The starting design is a helical minibinder of 86 residues that rests its second and fourth helices against an SRPBCC family protein from Alphaproteobacteria. All structures and binding effects described here are computed predictions, not measurements.

Target sequence: MPQIIVSVPIGEKSTDLWREIGSFGSVGRWHPMLTRVESEGDHEGCTRVAETHDGKRQTERLIEFAPNERFYRYRMEATAMPIRNYVGEFRIEDAPDHSSRVVWSAHFDLVSDEASGATDAVKSFLKAGLDHLASTHPPPPA

Starting design: MTIEEKLRKALANPDPVRGAMGAVVLLHEAASEGDPNALEYARRAVDYLARHPAQRETVLDVLLSLFQSMKGREDLVRIVREARRQ

Folding the sequences together gives this model.
Amino acid sequence: MPQIIVSVPIGEKSTDLWREIGSFGSVGRWHPMLTRVESEGDHEGCTRVAETHDGKRQTERLIEFAPNERFYRYRMEATAMPIRNYVGEFRIEDAPDHSSRVVWSAHFDLVSDEASGATDAVKSFLKAGLDHLASTHPPPPA
Amino acid sequence: MTIEEKLRKALANPDPVRGAMGAVVLLHEAASEGDPNALEYARRAVDYLARHPAQRETVLDVLLSLFQSMKGREDLVRIVREARRQ
Repeated sequence: MPQIIVSVPIGEKSTDLWREIGSFGSVGRWHPMLTRVESEGDHEGCTRVAETHDGKRQTERLIEFAPNERFYRYRMEATAMPIRNYVGEFRIEDAPDHSSRVVWSAHFDLVSDEASGATDAVKSFLKAGLDHLASTHPPPPA
Repeated sequence: MTIEEKLRKALANPDPVRGAMGAVVLLHEAASEGDPNALEYARRAVDYLARHPAQRETVLDVLLSLFQSMKGREDLVRIVREARRQ
């Protein structure tokens, strides 16, 4: 059962960064593989529909929104990928010197042994998003 | 819009990371559908990254990951590996 964790450091306080990117729909503003995100809001049960450059769409549902702890969890409801039971978590942790560590994790089941490439695809998607996010924000102090 | 037109539009993005990631998504679609021009599109994307070296390694990592997940597309994998050696 694949479990993926990716993270990046960002030289901005976690509370400031959360205000900027902590909403469920904000992923469309910073993730370079997404062309459009439509979000119902930041309440448990709200959906986001994310579209990529090829016009494919994924529907994800917010299952936990914890702004005081600066994380949210979501499940994937509609996907073209050969995976099921996907749960993702996006979290902003405090780090020294008014900086943050952004942690994006996922776990899921592959629908078959032939679907093993989906693990790398998910990891690449999360990593590409976080790497771009880091590149558009101040680096952490040395 | 054709794949060619979509690719041209993606690579025109003023943010080179978004442009390159758009190309990644379109290349994956083209290769998955057996498009005979997928190799040409891959070379254009790599040439684009050579002109925009910031974030180049992140984009090459994504390309490599997607192409390695495809059966029988070692030709695309080789293009990415060659670009990485530069």

Binder helix 2 lies across the target loops carrying Pro32, Met33, His53 and Asp54, and its Arg18 hydrogen-bonds to the backbone of target Arg29, His31 and Leu34. Binder helix 4 follows the target from Asp120 to Ser135. Each trial alters the best design so far, called the parent.

Trial 1 makes the change S69A in helix 4, where the serine grazes target Gly117. The variant is favored by the calculation and becomes the parent. Ala69 has no lasting target contact, so the gain may come from alanine's greater tendency to form a helix.

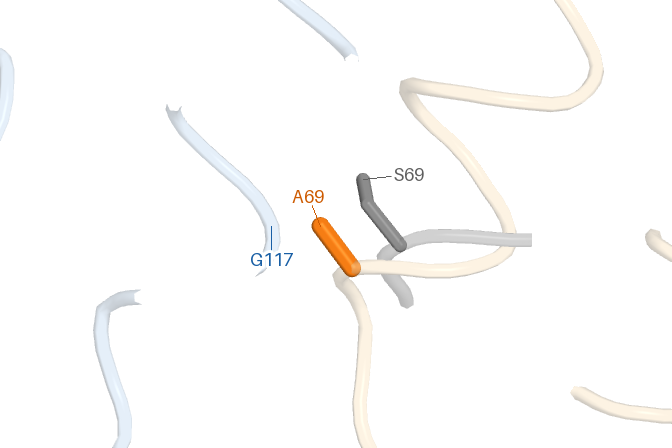
S69A is shown near target Gly117, with the old side chain gray, the new one orange and the target blue. In every panel, a dashed line is a polar contact in that particular model; the text follows the consensus of the predictions, so the two can differ.

Trial 2 tests M21W in helix 2, where the methionine lies against target Pro32 and Met33. The calculation is essentially indifferent, and the parent stays. Trp21 keeps both partners and adds target Ala128, but contacts elsewhere are both gained and lost, perhaps cancelling out.

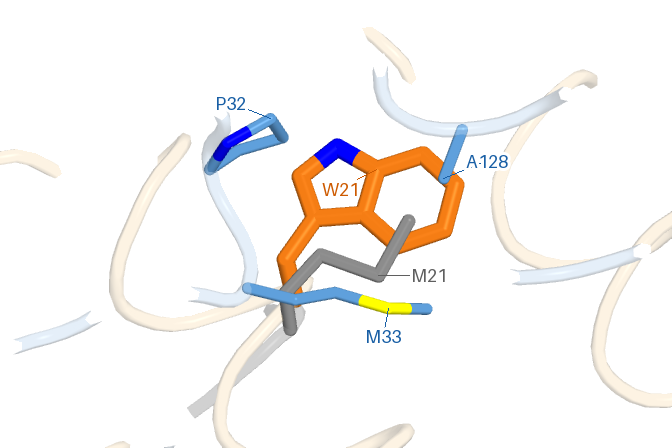
M21W is shown with target Pro32, Met33 and Ala128.

Trial 3 pairs E29L with K71R. Glu29 in helix 2 rests on target Asp54, while Lys71, in a binder loop, brushes target Glu114. The pair is disfavored. The binder sits differently, with Leu29 against target Asp120, Lys123 and Ser124 and Arg71 without a stable partner. The leucine may encourage a competing placement, though neither change is tested alone.

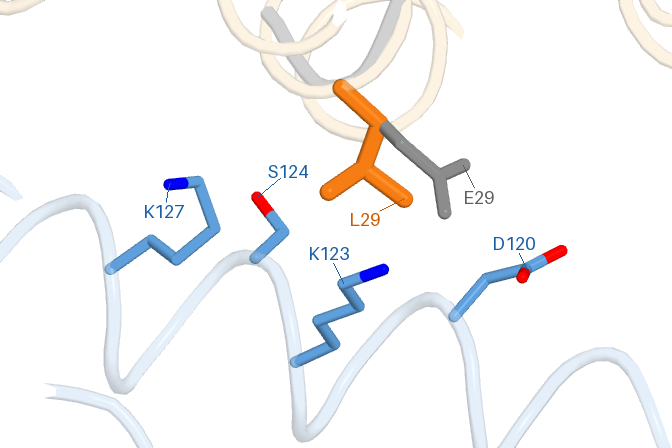
E29L is shown with target Asp120, Lys123, Ser124 and Lys127, the parent overlaid on the variant's pose.

Trial 4 combines G22H and Q55H. Gly22 in helix 2 lightly meets target His53, and Gln55 in helix 4 contacts target Asp131 and hydrogen-bonds to Ser135. The calculation strongly disfavors the variant and cannot place it reliably. A ring replacing glycine may crowd the target loop, but losing the glutamine could also matter.

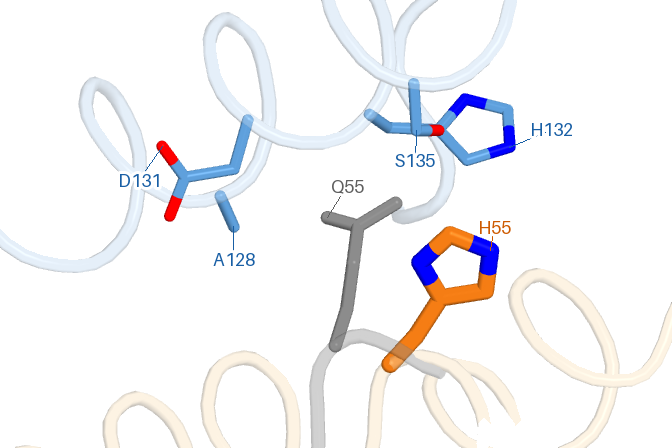
Q55H is shown with target Ala128, Asp131, His132 and Ser135.

In trial 5, R18I replaces the arginine that bonds to the target backbone and leans on Pro32, while E29H replaces the glutamate beside target Asp54. Together they are strongly disfavored. Ile18 touches target Pro32 and His132, His29 stays on Asp54, and binder Gln55 and Thr58 lose contacts. A likely cause is that isoleucine's side chain cannot donate hydrogen bonds.

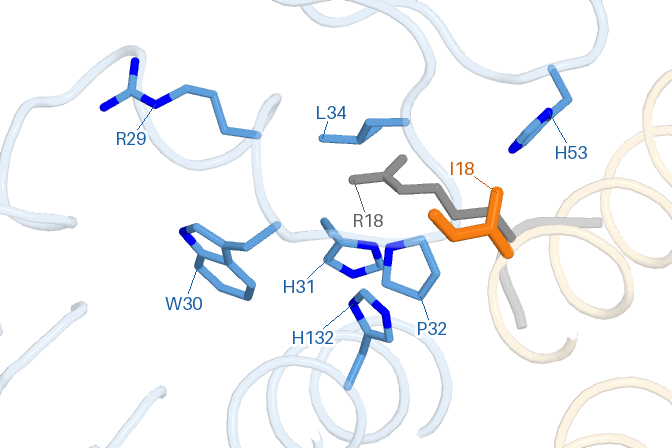
R18I is shown with target Arg29 to Pro32, Leu34, His53 and His132.

Trial 6 joins D15L to R18M. Asp15, in a binder loop, hydrogen-bonds to target His132, and Arg18 holds the backbone around target Pro32. This combination is heavily disfavored, and no dependable binding arrangement emerges. Both changes trade hydrogen-bonding groups for nonpolar ones, so either could be responsible.

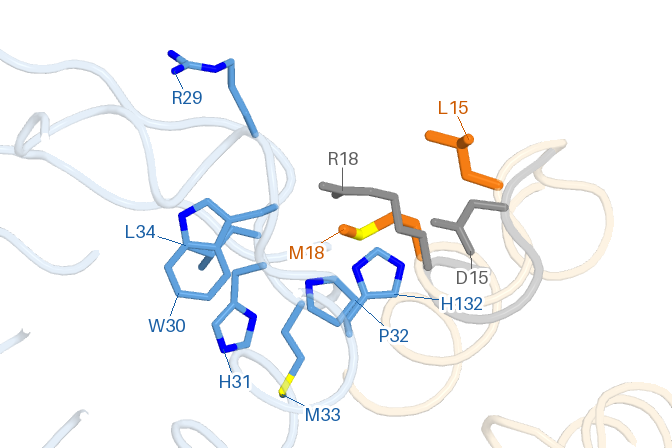
R18M and D15L are overlaid on the parent's pose beside target Arg29 to Leu34 and His132.

Trial 7 tests S65Y in helix 4, where the serine sits against target Asp120 and hydrogen-bonds to Ser124. Tyrosine is strongly disfavored by the calculation. The binder's placement becomes uncertain, suggesting that the ring is too large for this close approach between helices.

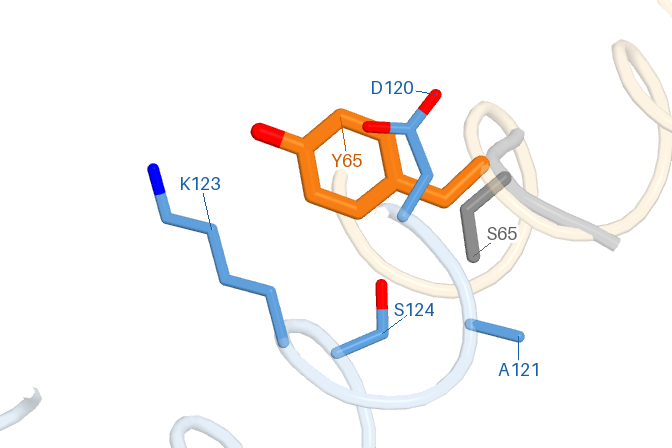
S65Y is shown with target Asp120, Ala121, Lys123 and Ser124.

Trial 8 makes S65D at the same serine, next to target Asp120 and Ser124. The calculation disfavors it. Asp65 only skims those residues, the hydrogen bond is gone, and contacts elsewhere rearrange. Repulsion between the new carboxylate and target Asp120 is a plausible reason.

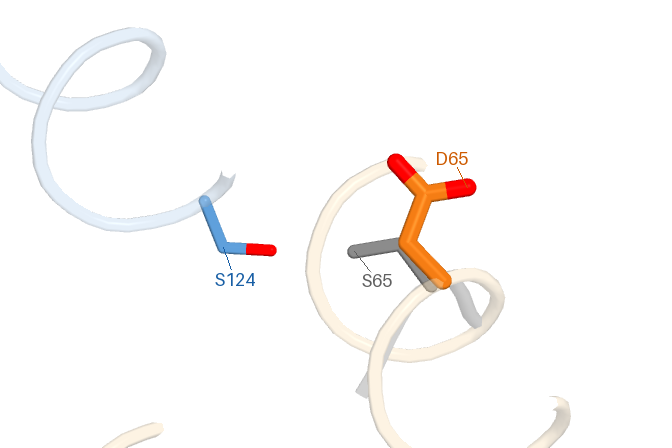
S65D is shown with target Ser124, the parent overlaid on the variant's pose.

Trial 9 combines V17S and E29A in helix 2. Val17 lies against target Pro32 and His132, and Glu29 against target Asp54. The pair is favored, and both changes pass into the parent. The smaller residues touch their partners only lightly. Binder Lys6 now hydrogen-bonds to the backbone of target Asp54 and binder Val25 reaches target Met33, although binder Asp15, Gln55 and Thr58 lose contacts. Removing a negative charge beside Asp54 may help, but the effects of the two changes cannot be separated.

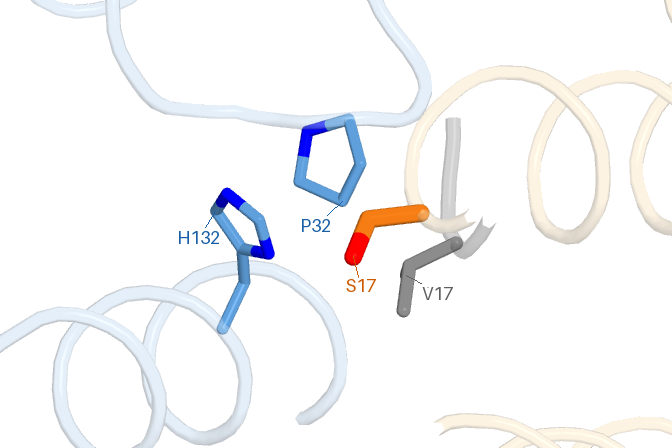
V17S is shown with target Pro32 and His132.

Trial 10 makes V62S in helix 4, where the valine just reaches target Ser124. The calculation favors serine, which is carried forward. Its contact with Ser124 is similarly faint and does not explain the gain, though a small hydroxyl group may suit this polar neighbor.

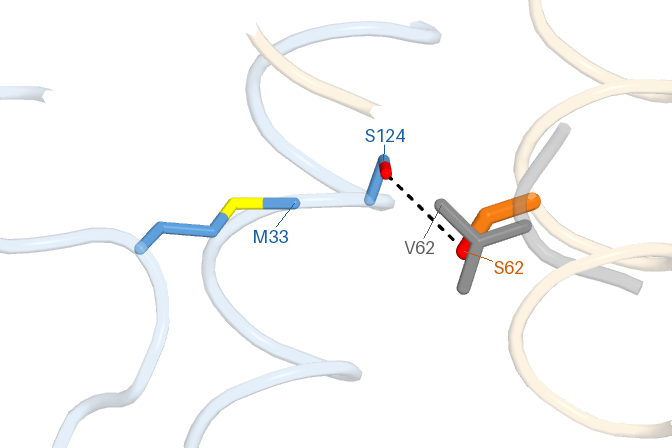
V62S is shown with target Met33 and Ser124.

Trial 11 applies S65D to the current parent, whose Ser65 only brushes target Asp120. Again the change is disfavored. Asp65 holds no persistent target contact, consistent with two acidic side chains avoiding each other.

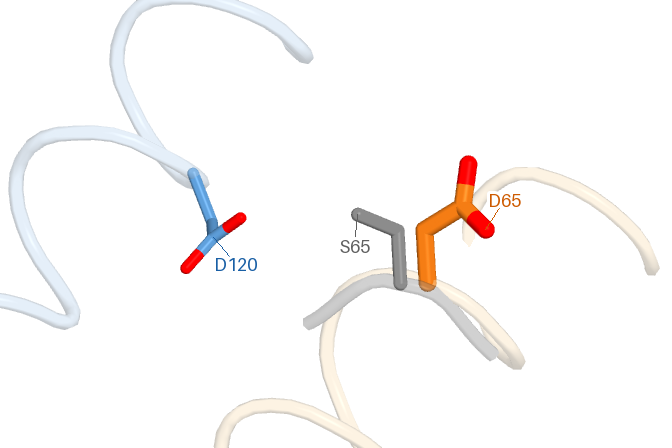
S65D is shown with target Asp120.

Trial 12 couples R18E with M21W. Arg18 makes its backbone bonds around target Pro32, and Met21 covers target Pro32, Met33 and Ala128. The variant is disfavored by a wide margin. The binder shifts, and Glu18 scarcely reaches target Pro32 and His53, while Trp21 keeps the methionine's partners. Since M21W alone is neutral in an earlier parent, suspicion falls on glutamate, which cannot donate hydrogen bonds to backbone carbonyls.

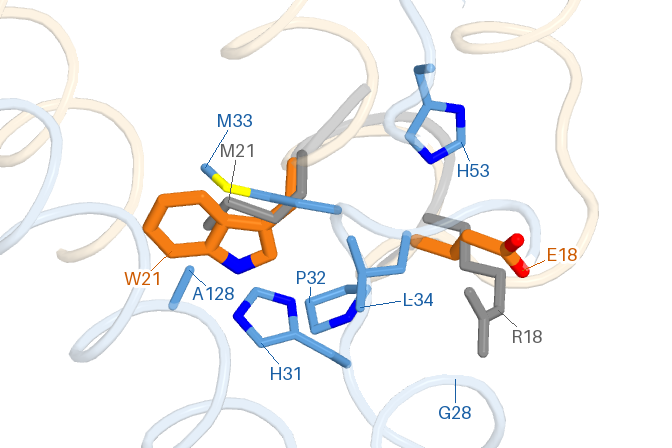
M21W and R18E are shown with target Gly28, His31 to Leu34, His53 and Ala128.

Trial 13 tests R18L alone, replacing the side chain bonded to target Arg29, His31 and Leu34. The calculation strongly disfavors it and finds no convincing placement. This isolates the arginine's importance: a nonpolar side chain apparently cannot stand in for a guanidinium group that bridges several backbone oxygens.

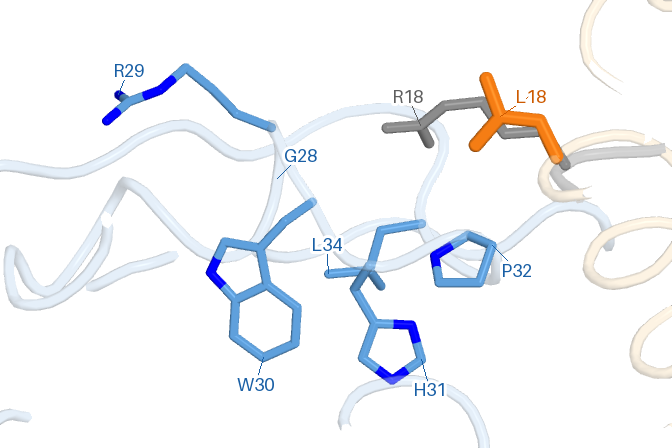
R18L is overlaid on the parent's pose beside target Gly28 to Pro32 and Leu34.

Trial 14 pairs R18E with L26I in helix 2, changing the backbone-binding arginine and a leucine resting on target His53 and Asp54. The result is strongly disfavored, with the binder's position unresolved. Loss of the arginine is probably enough to account for this, so little can be concluded about Ile26.

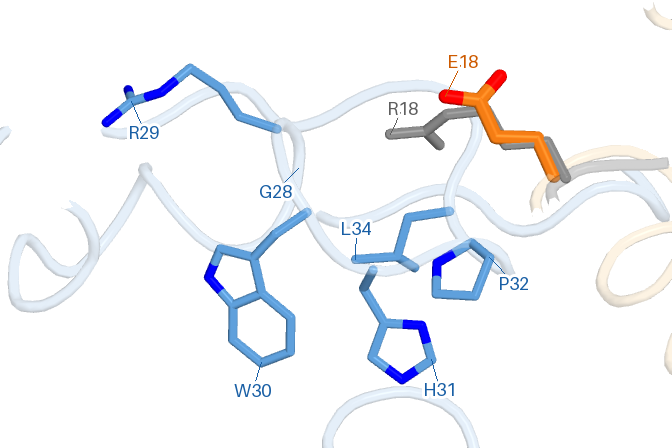
R18E is overlaid on the parent's pose beside target Gly28 to Pro32 and Leu34.

Trial 15 makes A10L in helix 1, where the alanine grazes target His53. Leucine is strongly disfavored by the calculation. It presses against His53, but binder Lys6 loses its hold on target Asp54, and binder Arg18 its bond to target Leu34. The added bulk seems to gain a local contact at the expense of more useful ones.

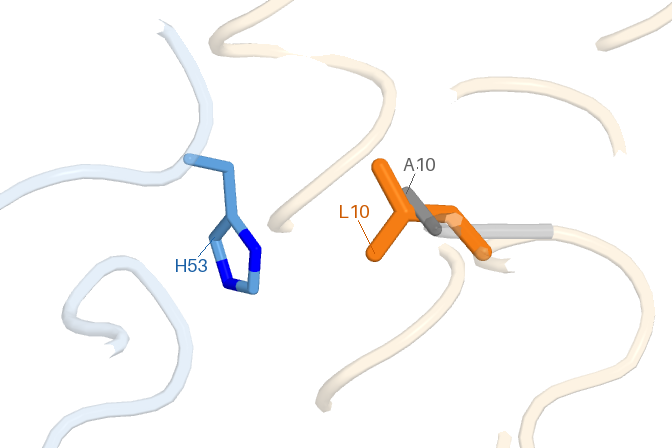
A10L is shown with target His53.

Trial 16 combines M21F and V59A. Met21 lies on target Pro32, Met33 and Ala128, while Val59 in helix 4 has no regular target partner. The calculation favors the pair, and both changes are kept. Phe21 covers the same patch, Ala59 still makes no lasting contact, and binder Ser65 gains a hydrogen bond to target Asp120. A rigid ring may fit this nonpolar patch better than flexible methionine, although V59A could also contribute.

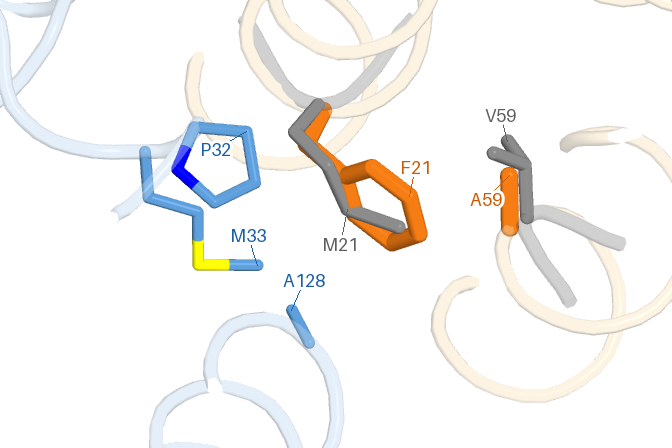
M21F and V59A are shown with target Pro32, Met33 and Ala128.

Trial 17 introduces V25F and T58P. Val25 in helix 2 nestles against target Met33, His53 and Asp54, and Thr58 in helix 4 meets target Asp131. These changes are heavily disfavored. Phe25 exchanges His53 for target Thr52, Pro58 has no stable contact, and binder Ser65 loses its hydrogen bond, though binder Glu33 gains a salt bridge to target Lys56. Proline may distort helix 4, and the larger ring may also fit poorly.

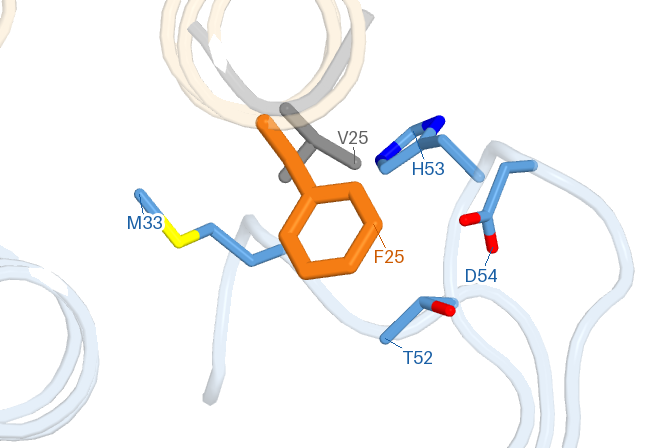
V25F is shown with target Met33, Thr52, His53 and Asp54.

Trial 18 makes R18A and F21L. In this parent, Arg18 bonds to the backbone of target Arg29 and Leu34, and Phe21 covers target Pro32, Met33 and Ala128. The calculation strongly disfavors the variant and yields no trustworthy arrangement. The missing arginine is the likely cause, with the leucine's share unknown.

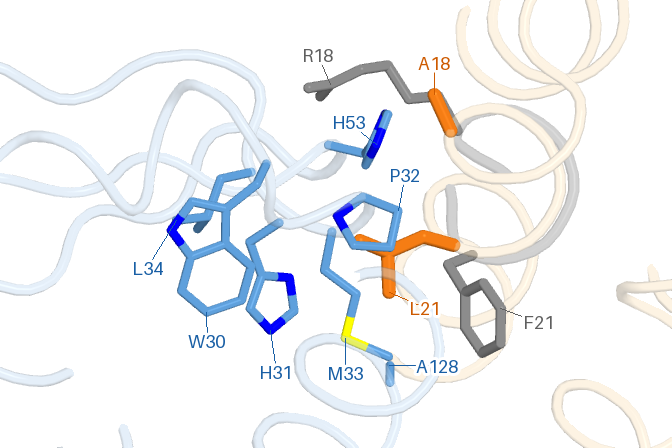
F21L and R18A are overlaid on the parent's pose beside target Trp30 to Leu34, His53 and Ala128.

The best design overall comes from trial 16 and carries V17S, M21F, E29A, V59A, V62S and S69A. It is strongly favored over the starting design, and its interface is predicted with confidence.

Final design: MTIEEKLRKALANPDPSRGAFGAVVLLHAAASEGDPNALEYARRAVDYLARHPAQRETALDSLLSLFQAMKGREDLVRIVREARRQ

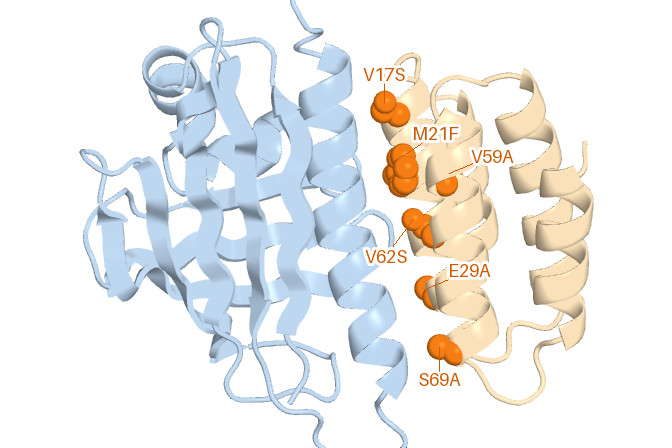
The final complex is shown with the target pale blue, the binder pale orange and the side chains that differ from the start as orange spheres.

Against this target, the predictions favor above all an arginine at binder position 18, hydrogen-bonded to the backbone around target Pro32. Every variant lacking it is strongly disfavored. Beside it they favor a nonpolar face on helix 2, with a large side chain at position 21, phenylalanine in the best design, over target Pro32, Met33 and Ala128. Binder Val24, Val25 and Leu26 extend that face across target Met33, His53 and Asp54, and binder Lys6 holds the Asp54 backbone.

Around this core, the predictions favor small side chains. In the final model, binder Ser17, Ser62 and Ser65 hydrogen-bond to target His132, Ser124 and Asp120, respectively, and alanines occupy binder positions 29 and 69. Helix 4 also rests Thr58 on target Asp131 and Leu66 on target Asp120 and Ala121. The predictions argue against bulk at binder positions 10 and 65 and against an acid at 65. Less certainly, because they are tested only in pairs, they also count against G22H with Q55H, E29L with K71R, and V25F with T58P.